# Fitting a helical minibinder to a phage tail terminator-like protein

A tryptophan in a loop, offering both a broad aromatic ring and a backbone open to hydrogen bonding, was the most distinctive residue of this site. It belonged to the target, a phage tail terminator-like protein, and lay near a second tryptophan and a helical surface rich in alanine.

Target sequence: MSSEQAMRGILQTRLLTLGWAEWTAFEGKGFADGREPNGTIPYQEVETRFASAVPIGLARTDMLGGTFQVRLMWPVAQVRASGIGAPNARAEAIKALFPRTWKQKTGGQTVKITRAPAITRGPPQGDRDVTIVRVRFADR

Starting minibinder, 82 residues: SSRRIKRLDARINRIFARMVRILKRINALEQALASADGKDSKELEKAIAELEKRLPRLGKLADKLFAKLVKAAKEAEEEHHH

This is the structural model for those sequences.
Amino acid sequence: MSSEQAMRGILQTRLLTLGWAEWTAFEGKGFADGREPNGTIPYQEVETRFASAVPIGLARTDMLGGTFQVRLMWPVAQVRASGIGAPNARAEAIKALFPRTWKQKTGGQTVKITRAPAITRGPPQGDRDVTIVRVRFADR
Amino acid sequence: SSRRIKRLDARINRIFARMVRILKRINALEQALASADGKDSKELEKAIAELEKRLPRLGKLADKLFAKLVKAAKEAEEEHHH
């Protein structure tokens, strides 16, 4: 298992502490059972983007890091009717999972949060209102 | 019905709000731990561990409620078409 795969797994496992495993679309795979989301049901999409290696010290090792992104896909009709309270509640829970004090080492791989997570509004996607949580991480 | 969906949504949101409060408390304890000496560190670590055990339990409860929400949404959609 590569370091990237291990770090992705650590971040995804942490996220799923809040539930919604069945309504999480994973990068490249989609939902685990191949379902398509019902237009009336919120869900989340996860993506891990690794930055280019950053040298630390003289040619010893590169720091590996990037951004773990969760896109909360809420029905537009629900947000128009009720405001952003529901997607924001989940976004705040995700932000709270990944404070700068959080560090996890699993199987020799470390993940550390390098910045307080950011919550932003994304562009609408069809019938979905989008809230984005971005988590910046590194292997040290 | 629409009323059942609304009630389930509200319950799920309250669980998320409770998780946020727990996670904020954990973060405050971790900040205190960073400045604590060895004796106090052990008590803080224990308090953090107890709070962290509650998160998966709340996550499972949220999942159960979400499964009910999915079922209620499917039933409401079928009633609309039949």

All structures and binding outcomes here were computational estimates, not measurements.

At the start, binder helix 1 lay along the target's helical surface, while helix 2 faced the loops bearing target W20, W23, I41 and P42. Each trial mutated the baseline, meaning the best design up to that point. Residues belong to the binder unless identified as the target's.

## The helical surface and its borders

Trial 1 changed F to A at position 16, and the variant's predicted grip on the target was looser than before. F16, in helix 1, had rested against target A89 and R90. With only a methyl group there, the binder could not be placed reliably, suggesting that the ring helped anchor it.

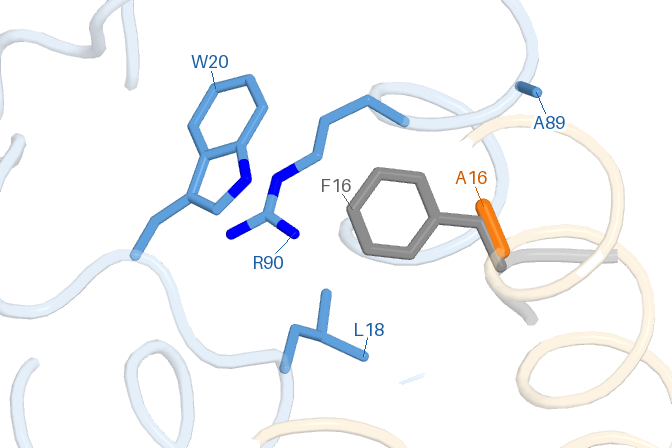
F to A at position 16, with the old side chain gray, the new one orange, and target L18, W20, A89 and R90 blue. These views use one predicted model apiece and draw its polar contacts as dashes; the text goes by what most predictions agree on, which may be fewer bonds.

Trial 2, G to L at position 59, lowered affinity in silico. G59, in helix 2, had just grazed target T17, L18 and G19, and the variant had no dependable binding arrangement. Leucine was probably too bulky for so close an approach.

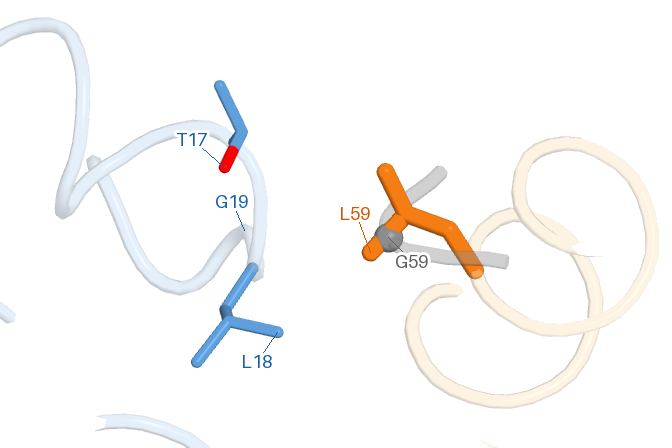
G to L at position 59, beside target T17, L18 and G19.

Trial 3 changed E to S at position 30, and the variant was predicted to bind more strongly, becoming the baseline. E30 had brushed target T101, whereas S30 made no lasting contact. On helix 2, however, E52 gained a salt bridge to target R14, so the benefit may have been indirect.

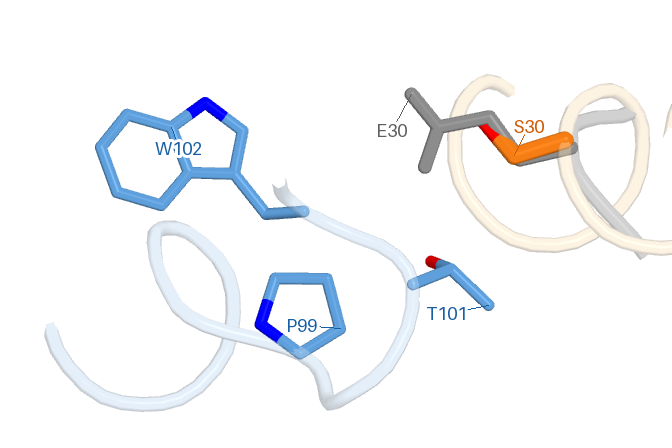
E to S at position 30, near target P99, T101 and W102.

Trial 4, K to P at position 74, was expected to bind about as well as the baseline and was not kept. It removed only a glancing contact with target N38. Proline usually disrupts helices, but perhaps cost little this near the end of helix 2.

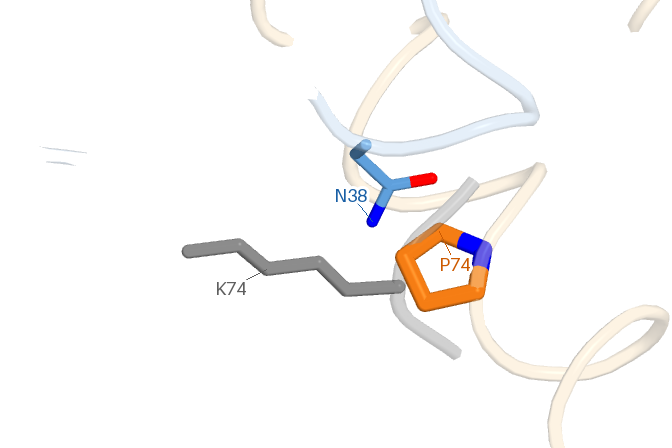
K to P at position 74, near target N38.

Trial 5 tried F to L at position 16, L to V at 23, E to F at 52 and P to F at 56; modelled binding dropped sharply. No trustworthy complex emerged. Smaller side chains had replaced F16, on target A89, R90 and A93, and L23, on target A96 and L97. Position 52 lost the charge that paired with target R14, and position 56 gained bulk beside target T17. Any of these could have contributed.

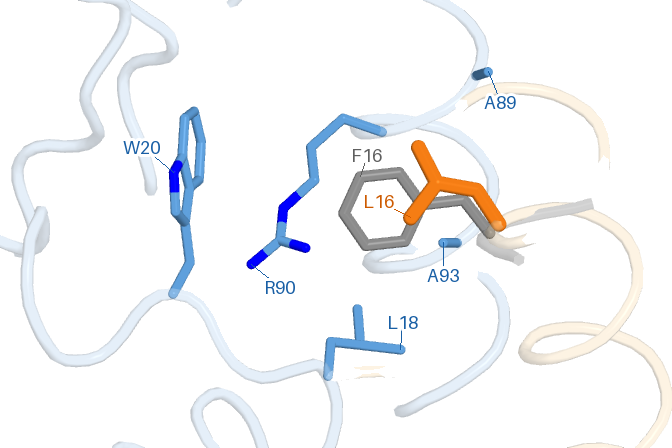
F to L at position 16, with target L18, W20, A89, R90 and A93.

Trial 6 changed A to Q at position 17, and the computed grip was far tighter, making this the baseline. A17 had made no stable contact, and Q17 only skimmed target A89. Earlier in helix 1, though, K6, D9 and N13 gained packing against target A81, S82 and G85, respectively. Meanwhile, N27 lost its hydrogen bond to target T101, and F66 lost target W23 and I41. The binder may have settled differently, since glutamine's own contact hardly explained the gain.

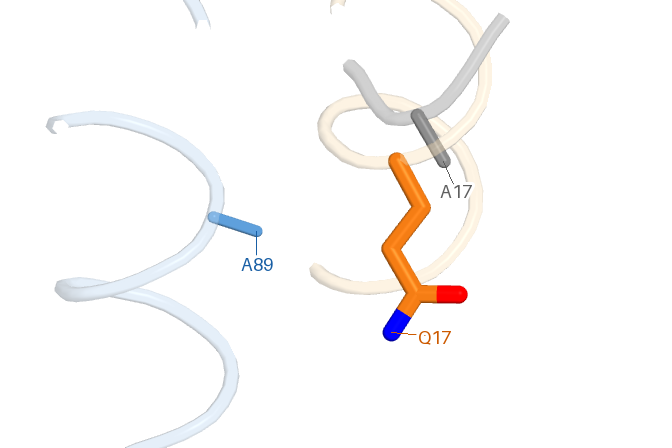
A to Q at position 17, beside target A89.

Trial 7, N to E at position 13, left affinity essentially unaltered in silico and was not retained. Both side chains lay against target G85 and A86, suggesting that this spot tolerated a slightly longer, charged residue.

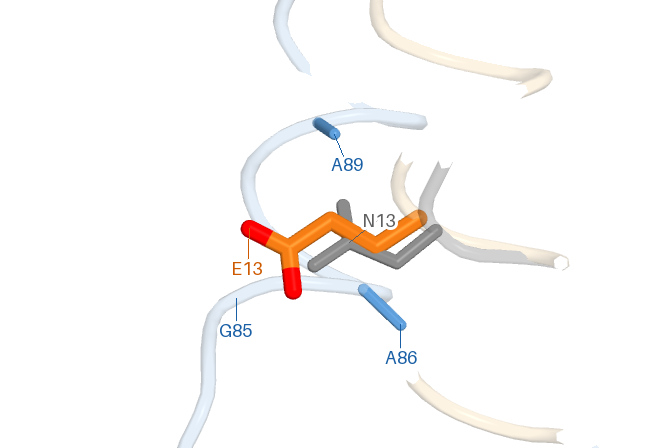
N to E at position 13, with target G85, A86 and A89.

## The tryptophan loop and neighboring surfaces

Trial 8 combined N to F at position 13, L to Y at 55, P to L at 56 and F to L at 66, and was predicted to bind much less strongly. F13 kept target G85 but traded target A86 for A89. Y55 and L56 pressed against target T17, with Y55 also hydrogen bonding to it and meeting target L18. L66 kept target W20 but lost target P42. Elsewhere, F16 lost target W74 and A86, and L23 lost target A93. New peripheral contacts apparently could not repay the disturbed central packing.

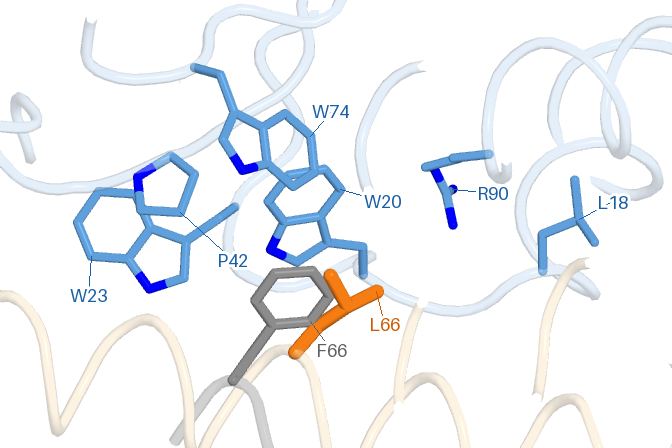
F to L at position 66, with target residues including W20, W23 and P42.

Trial 9, A to V at position 73, was expected to bind less avidly than the baseline. Valine firmed up a faint contact with target T40, E77 hydrogen bonded to that threonine, and F66 regained target W23 and I41. Yet D9, N13 and F16 lost packing against target S82, G85 and W74, respectively. Helix 2 seemed to gain at the expense of helix 1.

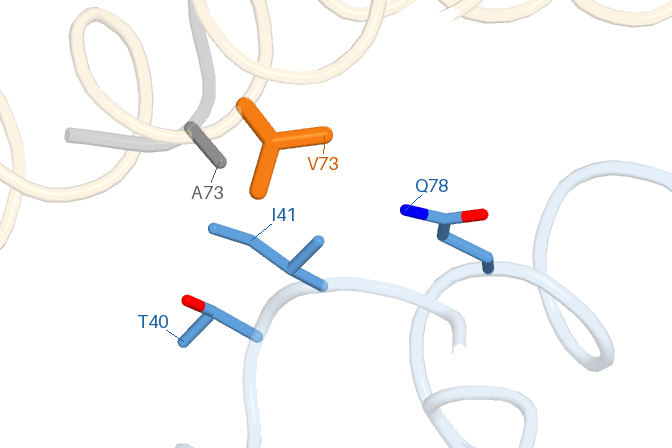
A to V at position 73, near target T40, I41 and Q78.

Trial 10 tried K to Q at position 6, D to G at 9, E to I at 52 and V to L at 70; binding fell steeply in the model, which found no convincing placement. K6 had touched target A81, and V70 had fitted against target W23 and I41. Glycine removed the side chain of D9, which had hydrogen bonded to target Q78 and touched target S82, while isoleucine could not form the salt bridge to target R14. The individual costs could not be separated.

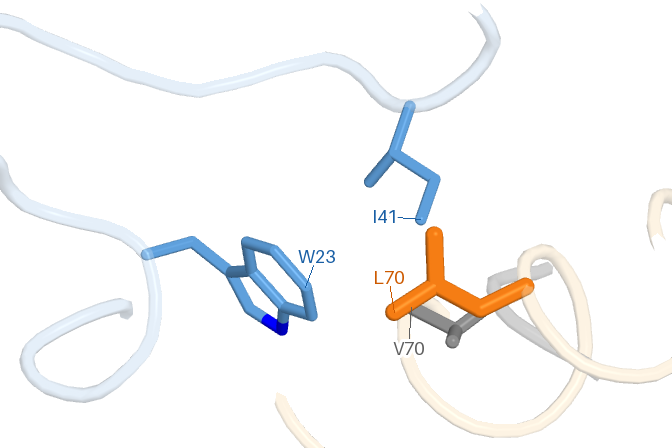
V to L at position 70, with the variant overlaid on the earlier design's pose beside target W23 and I41.

Trial 11 combined I to V at position 5, K to V at 6, G to A at 59 and F to M at 66. The predicted grip was tighter, and all four mutations entered the baseline. V5 settled against target Q78, which I5 had only grazed, and V6 preserved the contact with target A81. A59 packed against target L18, plausibly filling a gap too small for leucine. Flexible M66 kept target W20 and P42 while adding target W23, and F16 gained target W20. Better nonpolar fit was a reasonable explanation, though no single mutation could be credited.

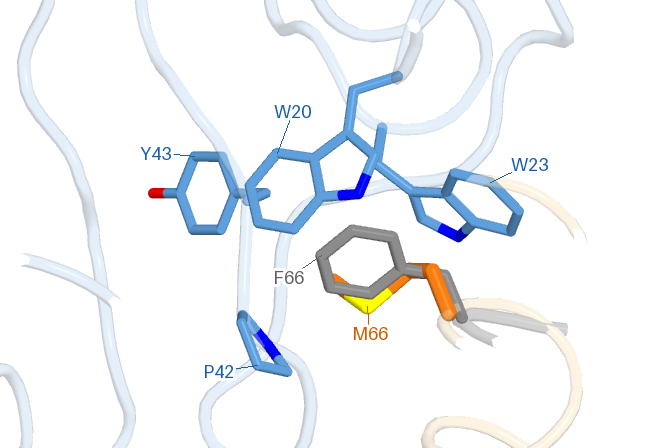
F to M at position 66, among target W20, W23, P42 and Y43.

## Polar contacts and the rim

Trial 12, A to E at position 34, made no appreciable difference to affinity in silico and was not kept. A34 had no persistent target contact, and the longer glutamate merely brushed target T101, probably too lightly to matter.

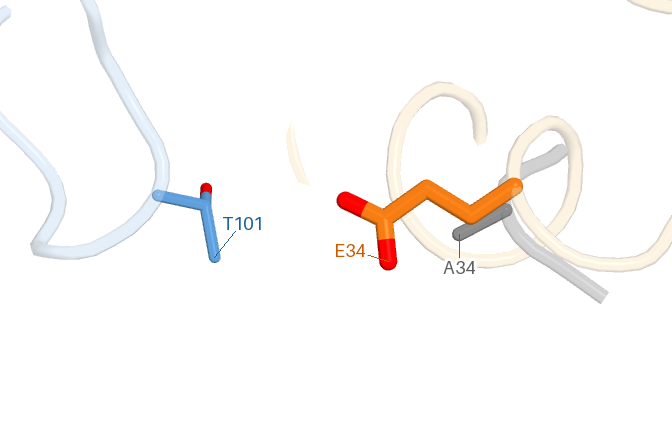
A to E at position 34, near target T101.

Trial 13 changed D to N at position 63, and the variant was predicted to bind less strongly. Asparagine preserved the hydrogen bond to the backbone of target W20 but lost the packing against target W23. D9 also lost its hydrogen bond to target W74, and M19 its contact with target L18. A charged carboxylate generally accepts stronger hydrogen bonds than an amide, so aspartate may have seated the binder more firmly.

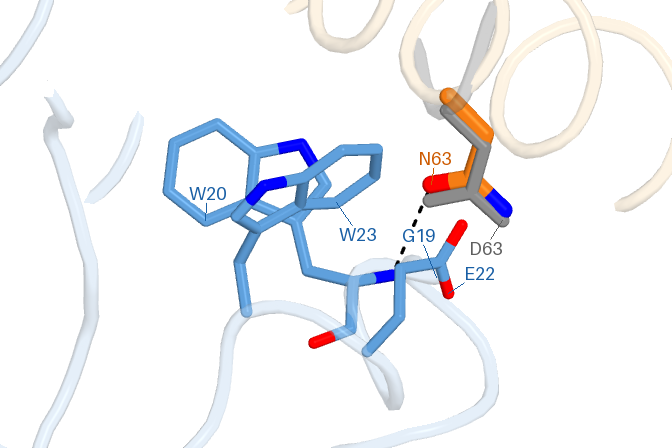
D to N at position 63, with target G19, W20, E22 and W23.

Trial 14 combined R to E at position 4, M to S at 19, D to N at 63 and V to I at 70, and was expected to bind far less avidly than the baseline. Position 4 stayed out of contact, and I70 retained target W23 and I41. Small, polar S19 no longer reached target L18, while N63 kept its hydrogen bond but exchanged target W23 for G19. D9 lost its bond to target Q78, F16 lost target W20, and M66 lost target W23. The decline exceeded that with N63 alone, implicating at least one companion mutation.

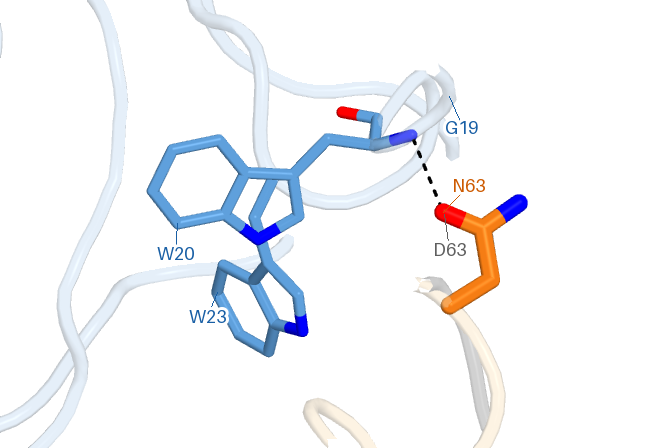
D to N at position 63, beside target G19, W20 and W23.

Trial 15 tried D to E at position 9, F to M at 16, A to T at 59 and A to D at 73; modelled binding dropped greatly. T59 added a hydrogen bond to the backbone of target T17, and D73 added one to target T40. However, E9 lost the bonds to target W74 and Q78 and the packing on target S82, and M16 lost target W20. V5, N13 and L69 also shed contacts. The new hydrogen bonds apparently counted for less than the interactions lost.

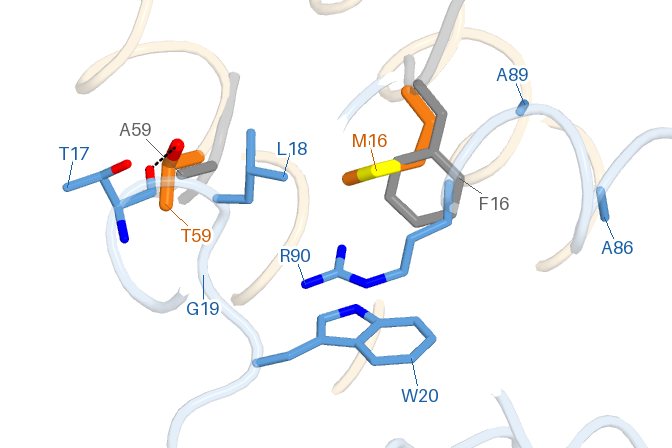
F to M at position 16 and A to T at position 59, with target residues including T17, L18, W20, A89 and R90.

Trial 16 changed E to K at position 75, and the computed grip was no tighter or looser, so the baseline stood. Neither side chain engaged the target, which probably explained the tolerance of a reversed charge.

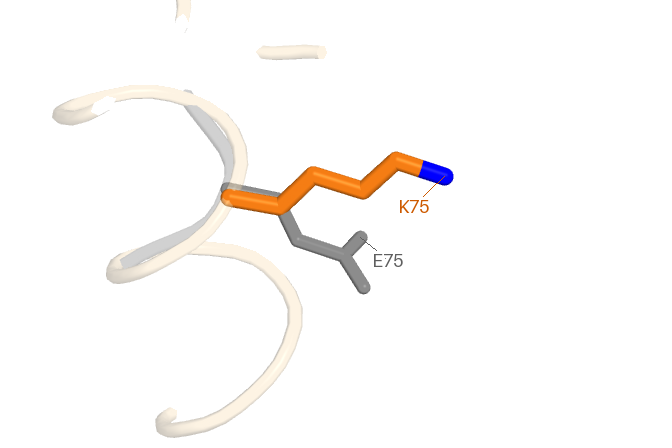
E to K at position 75, with no target residue close enough to be drawn.

## The whole interface

The best design came from trial 11 and was predicted to bind far better than the start, with a confidently modelled interface. Its new residues were V5, V6, Q17, S30, A59 and M66.

Final sequence: SSRRVVRLDARINRIFQRMVRILKRINALSQALASADGKDSKELEKAIAELEKRLPRLAKLADKLMAKLVKAAKEAEEEHHH

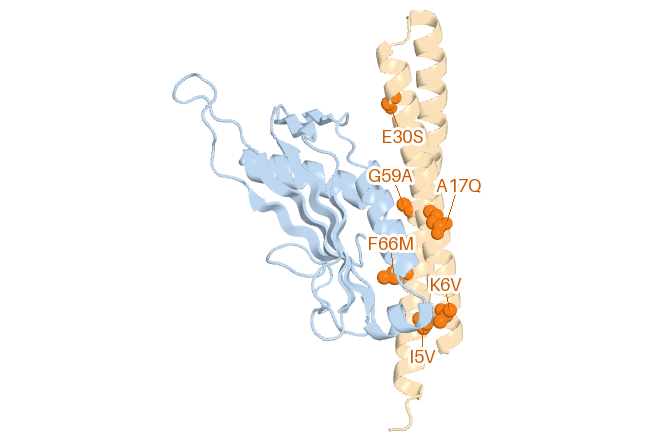
The final complex, with the target pale blue, the binder pale orange, and side chains that differ from the start as orange spheres.

On helix 1, the predictions favored aromatic F16 against target W20, A89 and R90, followed by nonpolar M19, V20 and L23 along the helical surface. Short polar residues flanked this strip: D9 hydrogen bonded to target W74 and Q78, and N27 to the backbone of target A96. Q17 and S30 each improved predicted binding despite little or no direct contact.

On helix 2, they favored a small residue at position 59, aspartate at 63 for the backbone of target W20, and nonpolar M66 and V70 against target W23 and its neighbors. V5, V6, A59 and M66 were supported only as a group.

The predictions disfavored removing the ring at 16, placing leucine at 59 or valine at 73, neutralizing D63, and trading established contacts for new ones at the rim. Above all, they favored keeping both helices seated at once.